# Reading a Charged Patch: Design Rounds on a Cupin Domain Protein

How does a small protein hold a surface that is crowded with positive charge yet also has greasy patches? Acidic side chains can pair with the charges, but the greasy parts need nonpolar cover, and the two needs sit side by side. That is the problem here. The target is a cupin domain-containing protein from bacteria, and the binder is a 94-residue minibinder.

Target sequence: MAIEIVDVTGLARDVKKRKVIMNTRKMHAWEHYLAEPGDHTDMHCHPGDQTFMVLEGECTMRFPDGGESVMKPGVVALIEGGSFYQLVNTHDGPTVLMGTRTGPNAANQHINHETRENTRAPSDREAKVLGV

Starting binder, the first template: MIFIEVDADVTLDASPEELAEKVLEKEGLEENEILYEALKLRWQKIKDKNEEFASVDFDKDGDLDNGDDDGYVFIGIDEDGEIFASIEVNFKLR

Computed backbone of the complex, before any changes:
């Protein structure tokens, strides 16, 4: 309960999909599995601060200005809330990252760069309970 | 996309089964096993940890917190003590 211990890479290899692994009122963590070369996220942002750390493979983080940053195992990125990014699997095989983000998973929001649409907006009632 | 949000019309001592049945009965979803299990699981978590909310994502096969998140259940206790549930899915419920 107060201490949770997870074999993130073992879990990722078994599940082969993104999965939330830790979830509290103040933060959540997930493993992010990019199965195939070229698999990618949308260019998007979240309101909360987050980190990504590459555990296996290689991930390239892309930015709206065309900039890129290559992340190899052990590399971690801090993404402050409101900063847009895209993750791309640039490994010849699967890439596994661990992410952490402020707030519970239920409070996560997903804002698309091009449309600025929030595709995971909480309802008014949910937002009040969550404090967002 | 289907979004449902309802008062559970139960008290804090309701069992997970009672809450899940009540919520699904209000929406005609009594036969949906995925939602039934998700609602039970999250109300049990609220009760066990004495929290004000809990949620879980699931795919259309019922696998929880999976990257193919096709659905979502949220249970909350608002400031007035009212217990409510929100359900969001991107697939056919019936």
């Amino acid at each position: 309960m107060a201490i949770e211990i997870v074999d993130v890479t073992g879990l990722a290899r078994d599940v082969k999909k993104r999965k939330v692994i830790m979830n509290t009122r103040k933060m959540h963590a997930w493993e992010h599995y990019l199965a195939e070369p070229g698999d990618h996220t949308d260019m998007h942002c979240h309101p909360g601060d987050q980190t990504f750390m590459v555990l296996e493979g290689e991930c390239t983080m892309r930015f709206p200005d065309g900039g890129e940053s290559v992340m190899k195992p052990g590399v971690v990125a801090l993404i402050e809330g409101g900063s847009f990014y895209q993750l791309v699997n640039t490994h010849d095989g699967p890439t596994v990252l661990m992410g952490t983000r402020t707030g519970p998973n239920a409070a996560n929001q997903h804002i698309n760069h091009e449309t600025r649409e929030n595709t995971r907006a909480p309802s008014d009632r949910e937002a009040k309970v969550l404090g967002v | 996309m289907i979004f449902i949000e309802v008062d559970a019309d139960v008290t804090l001592d309701a069992s997970p089964e009672e809450l899940a049945e009540k919520v699904l009965e209000k929406e005609g979803l009594e036969e949906n096993e995925i939602l039934y299990e998700a609602l039970k699981l999250r109300w049990q978590k609220i009760k066990d940890k004495n929290e004000e909310f809990a949620s879980v994502d699931f795919d259309k096969d019922g696998d929880l917190d999976n990257g193919d998140d096709d659905g979502y259940v949220f249970i909350g206790i608002d400031e007035d003590g009212e217990i409510f549930a929100s359900i969001e899915v991107n697939f056919k419920l019936r």

On the target, Lys17, Arg18, Lys19, Arg25, Arg120 and Arg125 supply positive charge. Pro104, Ala106, Val129 and Leu130 offer nonpolar surface, and Glu126 adds a lone acid among them. The starting binder meets this mixture with acids such as Asp57 and Asp78, and with the aromatic rings of Phe53, Phe74 and Phe84.

Every structure and every verdict below is computed from predicted models, not measured at the bench. Each round tries its changes on the current template, which is replaced only when a variant is predicted to do better.

## Round 1: G67I and E82K

Q: In the template, loop residue Gly67 shares a backbone-to-backbone hydrogen bond with target Arg18, and strand residue Glu82 sits at the edge of target Arg125. What is the expected effect of G67I with E82K on binding?

A: Expected to diminish binding, by a large margin, so the template stays. The model finds no reliable placement for this pair, so new contacts can't be read. Lysine does bring a positive charge towards Arg125, which may hurt, but the round cannot separate the two changes.

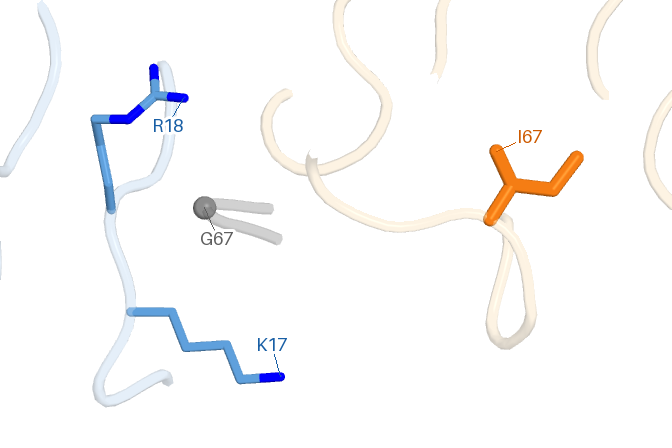
G67I laid onto the template's pose, near target Lys17 and Arg18; the old side chain is gray, the new one orange and the target blue. The close-ups each come from a single predicted structure, whose polar contacts are dashed; a bond that most other predictions lack is treated as absent in the text.

## Round 2: E52D, N66L and G67S

Q: Glu52, in a loop, forms a salt bridge with target Arg25. Asn66 only grazes target Val15, Lys17 and Arg18, and Gly67 has its backbone bond to Arg18. Do E52D, N66L and G67S together sacrifice binding strength?

A: No, predicted strength improves, and this variant becomes the template. Asp52 keeps the salt bridge and Leu66 now lies against target Lys17 and Lys19, while Ser67 loses the backbone bond and just brushes Arg18 and Val20. Leucine's nonpolar bulk probably covers the lysines' carbon chains better than asparagine, though the three changes arrive together.

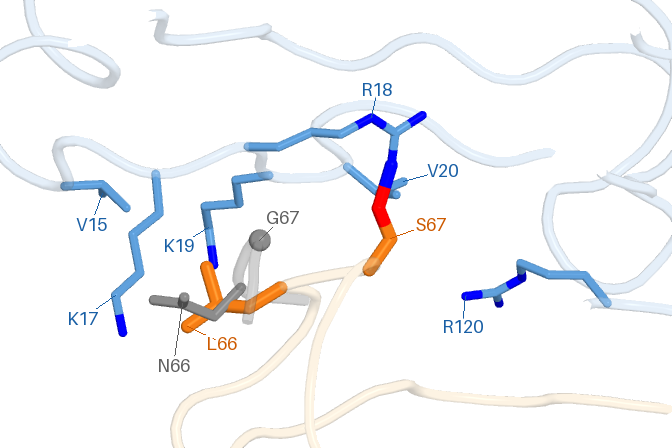
N66L and G67S beside target Lys17, Arg18, Lys19 and Val20.

## Round 3: F3K and S67I

Q: Phe3, on the first strand, rests against target Ser123. Ser67 makes only light contact with target Arg18 and Val20. Can I order F3K with S67I without worrying about losing binding?

A: Yes, binding is predicted to improve, and the pair is carried forward. Lys3 has no steady contact with the target. Ile67 bonds to Arg18 through its backbone again and lies against Arg18, Val20 and Trp30. Elsewhere, Tyr72 loses its hydrogen bond to target Glu126. The larger nonpolar side chain at 67 is a plausible source of the gain, but F3K is not ruled out.

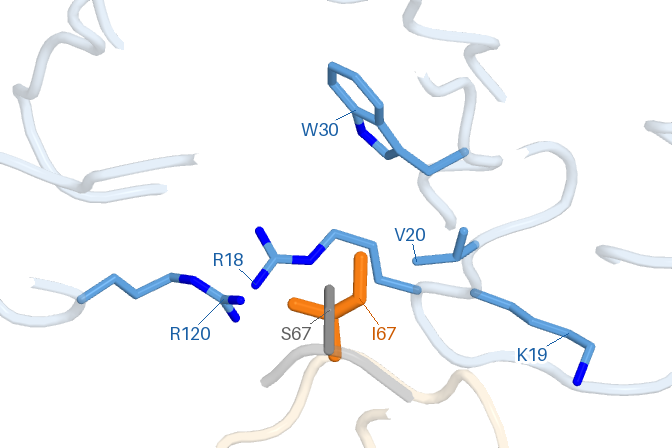
S67I beside target Arg18, Val20 and Trp30.

## Round 4: K49R, D78L and E82T

Q: Helix residue Lys49 barely reaches target Met1. Asp78 forms a salt bridge with target Arg125, and Glu82 skirts the same arginine. Is the set K49R, D78L and E82T harmful or helpful?

A: Neither, apparently: predicted binding is about the same, and the template stays. Arg49 has no steady contact, Leu78 lies against Arg125 and Thr82 still only skirts it. The binder's Glu5 gains a salt bridge with Arg125, which may make up for the charge lost at 78.

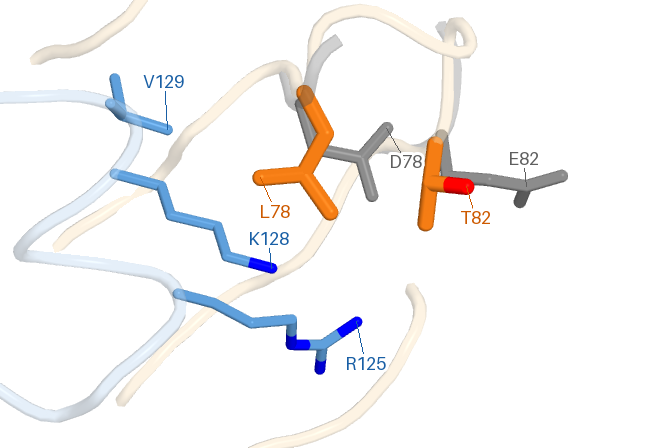
D78L and E82T beside target Arg125, Lys128 and Val129.

## Round 5: M1K and I83L

Q: Neither Met1, at the start of the chain, nor Ile83, on the last strand, has a steady contact with the target. Comment on whether M1K with I83L favours or disfavours binding to the target.

A: The pair is predicted to disfavour binding strongly, and the template stays. The modelled complex loses any dependable arrangement, so there are no new contacts to report. The old contacts don't explain the drop, since neither residue was touching the target.

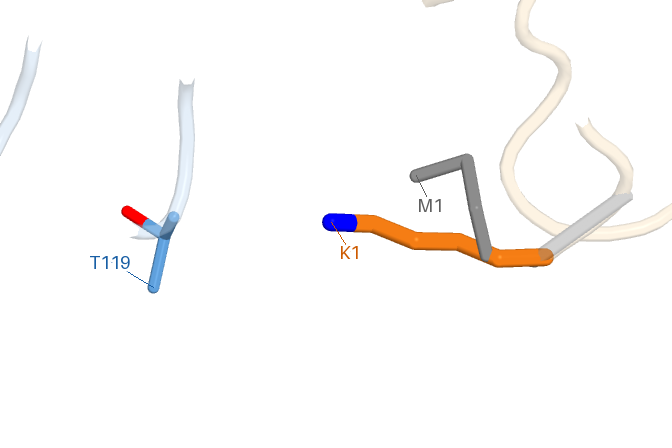
M1K laid onto the template's pose, with target Thr119 drawn.

## Round 6: K49M, D65L and S86K

Q: Lys49 just reaches target Met1. Asp65 lies against target Lys19 and Val20 and shares a backbone-to-backbone hydrogen bond with Val20. Ser86 hydrogen-bonds to target Glu126. What is the expected effect of K49M, D65L and S86K on binding?

A: Expected to diminish binding, and by a lot; the template stays. No trustworthy pose emerges. One likely cost is the loss of Asp65's negative charge beside Lys19, but three changes are mixed here and none can be blamed alone.

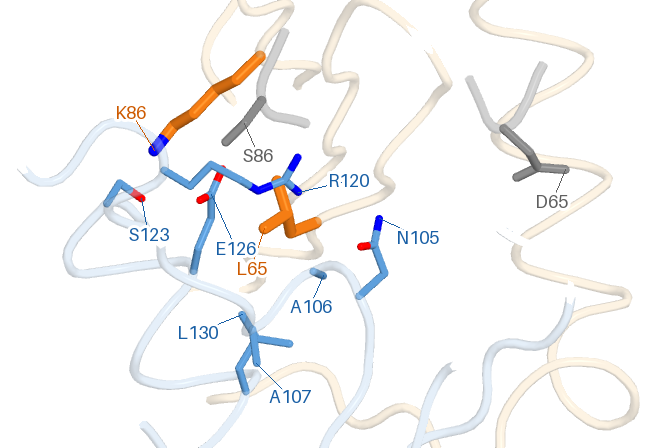
D65L and S86K laid onto the template's pose, with target residues including Arg120 and Glu126.

## Round 7: F53W and E82K

Q: Phe53, on the second strand, nestles against target Arg25, Pro104, Val129 and Leu130. Glu82 stays at the fringe of target Arg125. Does F53W with E82K sacrifice binding strength?

A: Yes, some strength is predicted to be sacrificed, and the template stays. Yet Trp53 keeps all of phenylalanine's neighbours and adds Ala106, while Lys82 remains at the fringe of Arg125. The contact list shows no loss. Like charges at Lys82 and Arg125 may be part of the cost, though the bulkier ring can't be cleared.

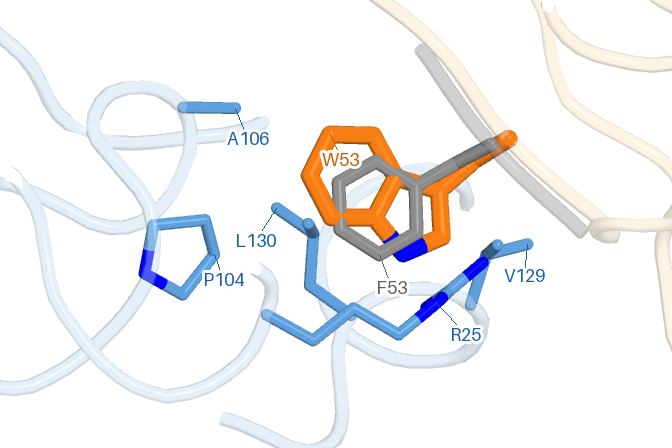
F53W beside target Arg25, Pro104, Ala106, Val129 and Leu130.

## Round 8: F84Y and S86K

Q: Phe84, on the last strand, covers parts of target Arg125, Glu126 and Val129. Ser86, two positions on, hydrogen-bonds to Glu126. Can I order F84Y with S86K without worrying about losing binding?

A: No, binding is predicted to drop sharply, and the template stays. The model offers no pose worth reading. Tyrosine puts a polar hydroxyl on a ring that was making nonpolar contact, which may be unwelcome, but S86K could equally be at fault.

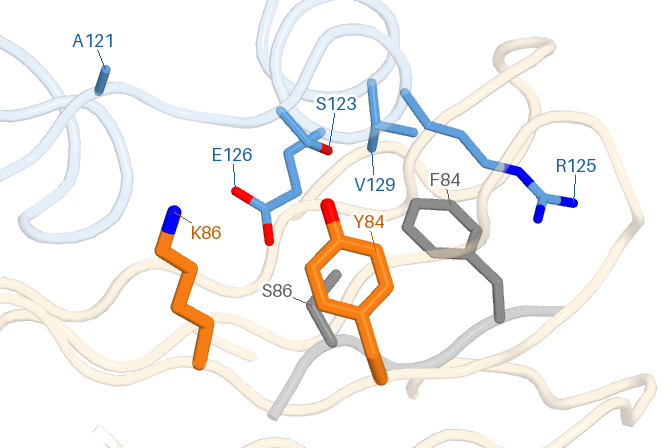
F84Y and S86K laid onto the template's pose, near target Arg125, Glu126 and Val129.

## Round 9: S55E and D65W

Q: Ser55 touches target Ala106 only lightly. Asp65 sits against target Lys19 and Val20, with its backbone bonded to Val20's. Is S55E with D65W harmful or helpful?

A: Harmful, apparently, and severely so by prediction; the template stays. The complex cannot be placed with confidence. Tryptophan swaps a small acid near Lys19 for a large neutral ring, a reasonable suspect, although S55E comes with it.

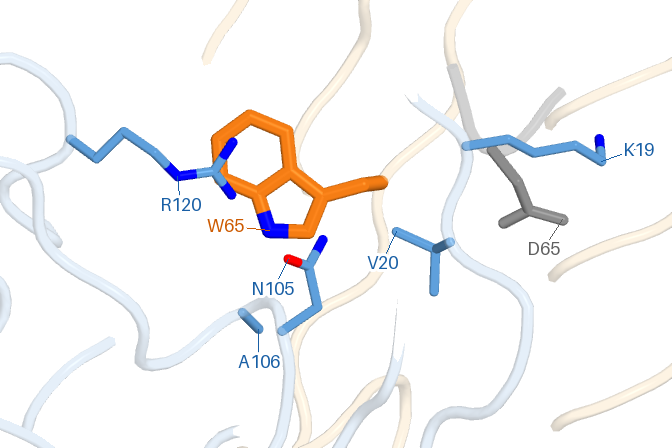
D65W laid onto the template's pose, near target Lys19, Val20 and Arg120.

## Round 10: F53Y and I67D

Q: Phe53 lies against target Arg25, Pro104, Val129 and Leu130. Ile67 has backbone hydrogen bonds to target Arg18 and covers Arg18, Val20 and Trp30. Comment on whether F53Y with I67D favours or disfavours binding to the target.

A: The pair is predicted to disfavour binding, and the template stays. Tyr53 keeps its neighbours except Pro104. Asp67 only brushes Arg18, and the backbone bonds are gone. Aspartate probably gives up isoleucine's nonpolar cover without gaining a salt bridge in return.

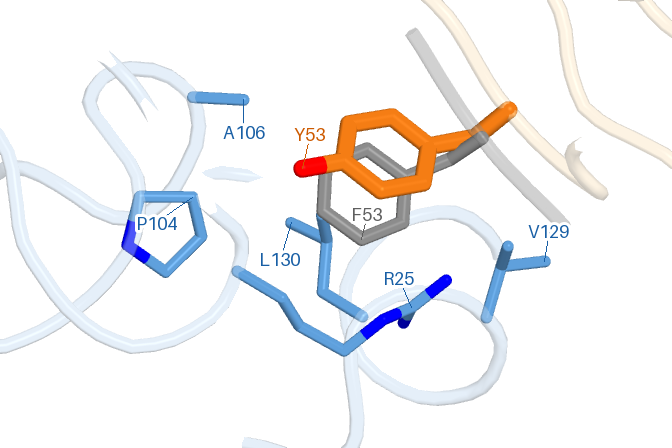
F53Y beside target Arg25, Pro104, Val129 and Leu130.

## Round 11: E37N and L66I

Q: Helix residue Glu37 has no steady contact with the target. Leu66 lies against target Lys17 and Lys19. What is the expected effect of E37N with L66I on binding?

A: Expected to enhance binding, and the variant becomes the template. Asn37 still makes no steady contact, and Ile66 covers the same two lysines. Ile67 even loses one of its backbone bonds to Arg18, keeping the backbone-to-backbone one. The contacts therefore don't explain the gain.

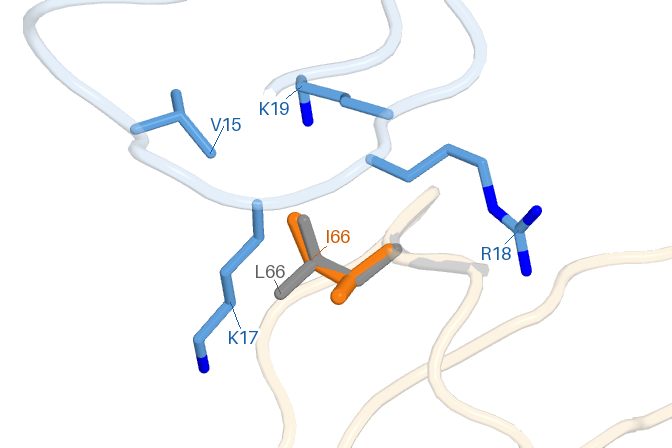
L66I beside target Val15, Lys17, Arg18 and Lys19.

## Round 12: D57L and Y72F

Q: Asp57, on the second strand, hydrogen-bonds to target Asn105 and forms a salt bridge with target Arg120. Tyr72 grazes target Ala106 and Arg120. Does D57L with Y72F sacrifice binding strength?

A: Yes, a great deal of strength is predicted to be sacrificed, and the template stays. The model can't settle the binder on the target. Leucine has no charge to pair with Arg120, which is the likelier problem, but Y72F is untested on its own.

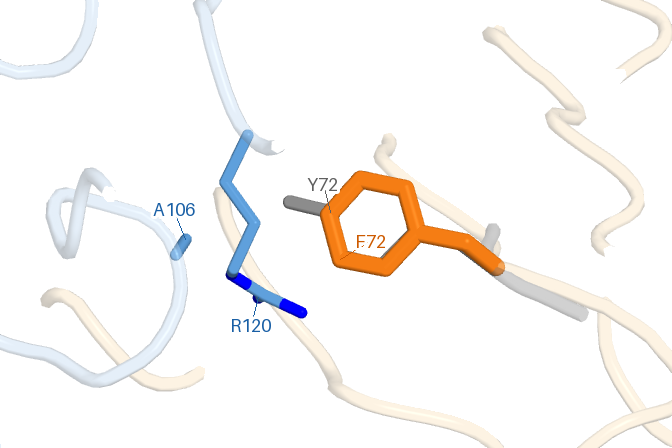
Y72F laid onto the template's pose, near target Ala106 and Arg120.

## Round 13: F53Y and I67D

Q: The pair from Round 10 returns on the newer template. Phe53 has the same four neighbours, while Ile67 now has one backbone bond to target Arg18 and lies against Arg18 and Val20. Can I order F53Y with I67D without worrying about losing binding?

A: Yes, binding is predicted to hold steady, though with no gain, so the template stays. Tyr53 again loses Pro104. This time Asp67 keeps the backbone bond and forms salt bridges with target Arg18 and Arg120, which may offset the lost nonpolar cover.

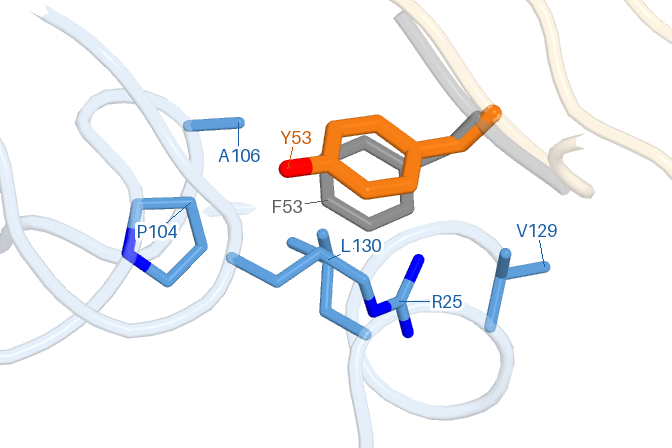
F53Y on the newer template, beside target Arg25, Pro104, Val129 and Leu130.

## Round 14: K49E and F84L

Q: Lys49 barely meets target Met1. Phe84 covers target Arg125, Glu126 and Val129. Is K49E with F84L harmful or helpful?

A: Harmful, apparently, with a large predicted loss; the template stays. No firm pose is found. Leucine is nonpolar but smaller and lacks the aromatic ring, so it may fill this spot poorly. K49E remains a possible contributor.

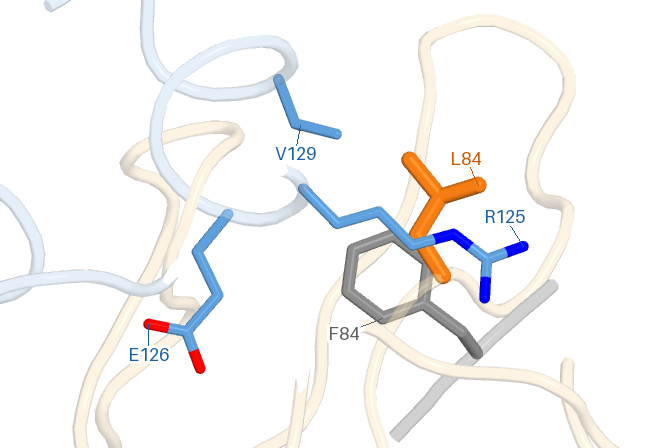
F84L laid onto the template's pose, near target Arg125, Glu126 and Val129.

## Round 15: D52R and E82M

Q: Asp52 forms a salt bridge with target Arg25, and Glu82 hovers near target Arg125. Comment on whether D52R with E82M favours or disfavours binding to the target.

A: The pair is predicted to disfavour binding strongly, and the template stays. Arg52 lightly touches Val129 instead, and Met82 still hovers near Arg125. Lys3 gains a salt bridge with target Glu126, but Phe53 lets go of Arg25. Reversing the charge opposite Arg25 probably replaces attraction with repulsion.

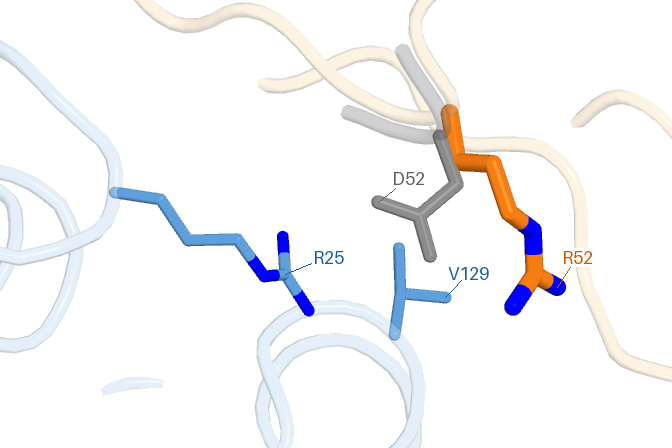
D52R beside target Arg25 and Val129.

## Round 16: D52S, D59Y and D78F

Q: Three binder acids each hold a salt bridge: Asp52 with target Arg25, Asp59 with target Lys17, and Asp78 with target Arg125. What is the expected effect of D52S, D59Y and D78F on binding?

A: Expected to diminish binding, by a wide margin; the template stays. The prediction gives no usable pose. Removing three negative charges that face positive ones is the likely reason, though their shares can't be told apart.

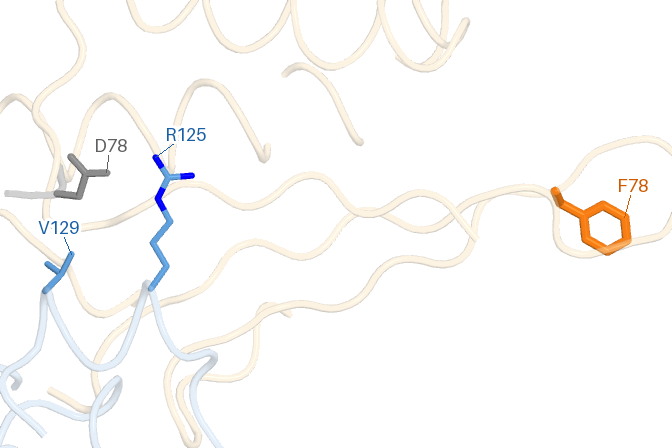
D78F laid onto the template's pose, near target Arg125 and Val129.

## Round 17: F53E, D59Y and F74T

Q: Phe53 lies against target Arg25, Pro104, Val129 and Leu130, and Phe74 against Ala106, Glu126, Val129 and Leu130. Asp59 pairs with target Lys17. Do F53E, D59Y and F74T together sacrifice binding strength?

A: Yes, much of the strength is predicted to be sacrificed, and the template stays. The binder has no dependable position in the model. Two aromatic rings give way to polar side chains over nonpolar surface, a likely cause, with the lost Asp59 charge mixed in.

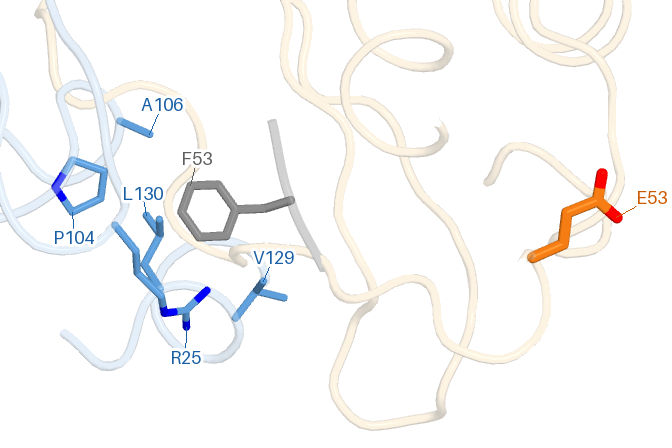
F53E laid onto the template's pose, near target Arg25, Pro104, Val129 and Leu130.

## Round 18: K49L and I77E

Q: Lys49 scarcely contacts target Met1, and Ile77, on the third strand, scarcely contacts target Val129. Can I order K49L with I77E without worrying about losing binding?

A: No, binding is predicted to drop heavily, and the template stays. Again the model yields no credible pose. Contacts this slight don't explain so large a fall.

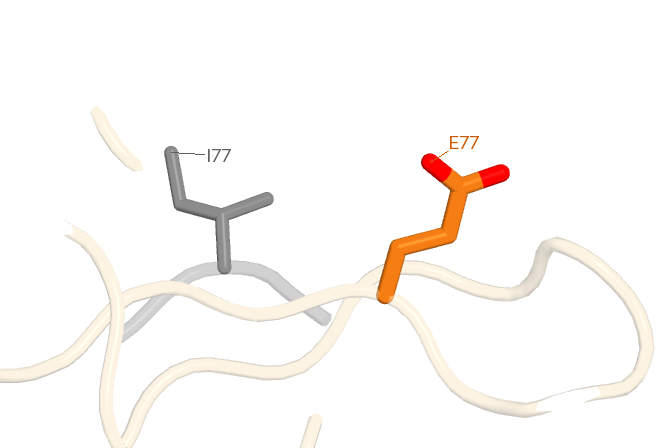
I77E laid onto the template's pose, where no target residue is close enough to be drawn.

## The design that stands at the end

The best design is the template set in Round 11. It differs from the start by F3K, E37N, E52D, N66I and G67I, and is predicted to bind far better.

Final binder sequence: MIKIEVDADVTLDASPEELAEKVLEKEGLEENEILYNALKLRWQKIKDKNEDFASVDFDKDGDLDIIDDDGYVFIGIDEDGEIFASIEVNFKLR

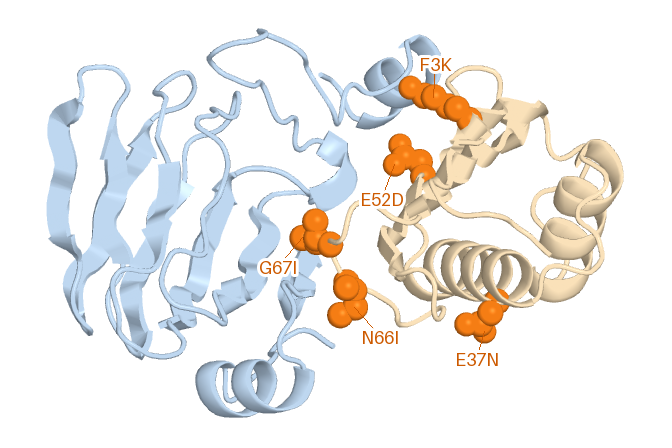
The whole final complex, with the target pale blue, the binder pale orange and the side chains that differ from the start shown as orange spheres.

## What this target wants from a binder

The predictions favor acids opposite the target's positive residues: Asp52 for Arg25, Asp57 for Arg120, Asp59 for Lys17 and Asp65 beside Lys19. Every variant that removes one of these acids falls far behind, though always with other changes alongside. Asp78 pairs with Arg125 but looks more forgiving: leucine there holds even in one set, while phenylalanine sits in a failing one.

They also favor aromatic rings at 53, 74 and 84, over the nonpolar surface around Val129. Phenylalanine is the safest choice at 53. Tyrosine there gives one loss and one tie, tryptophan comes with a loss, and glutamate with a large one. At 84, both tyrosine and leucine appear only in heavy losses.

In the loop, nonpolar side chains at 66 and 67 suit the stretch from Lys17 to Val20. Isoleucine at 67 fails in its first setting and succeeds in a later one, so context matters, and aspartate can match it when it finds salt bridges.

What to avoid, on this evidence, is positive charge facing Arg25 and, less certainly, lysine at 82 near Arg125 or at 86. Positions with little or no contact deserve care too, since changes at 1, 49, 77 and 83 all appear in steep predicted losses that the contacts leave unexplained.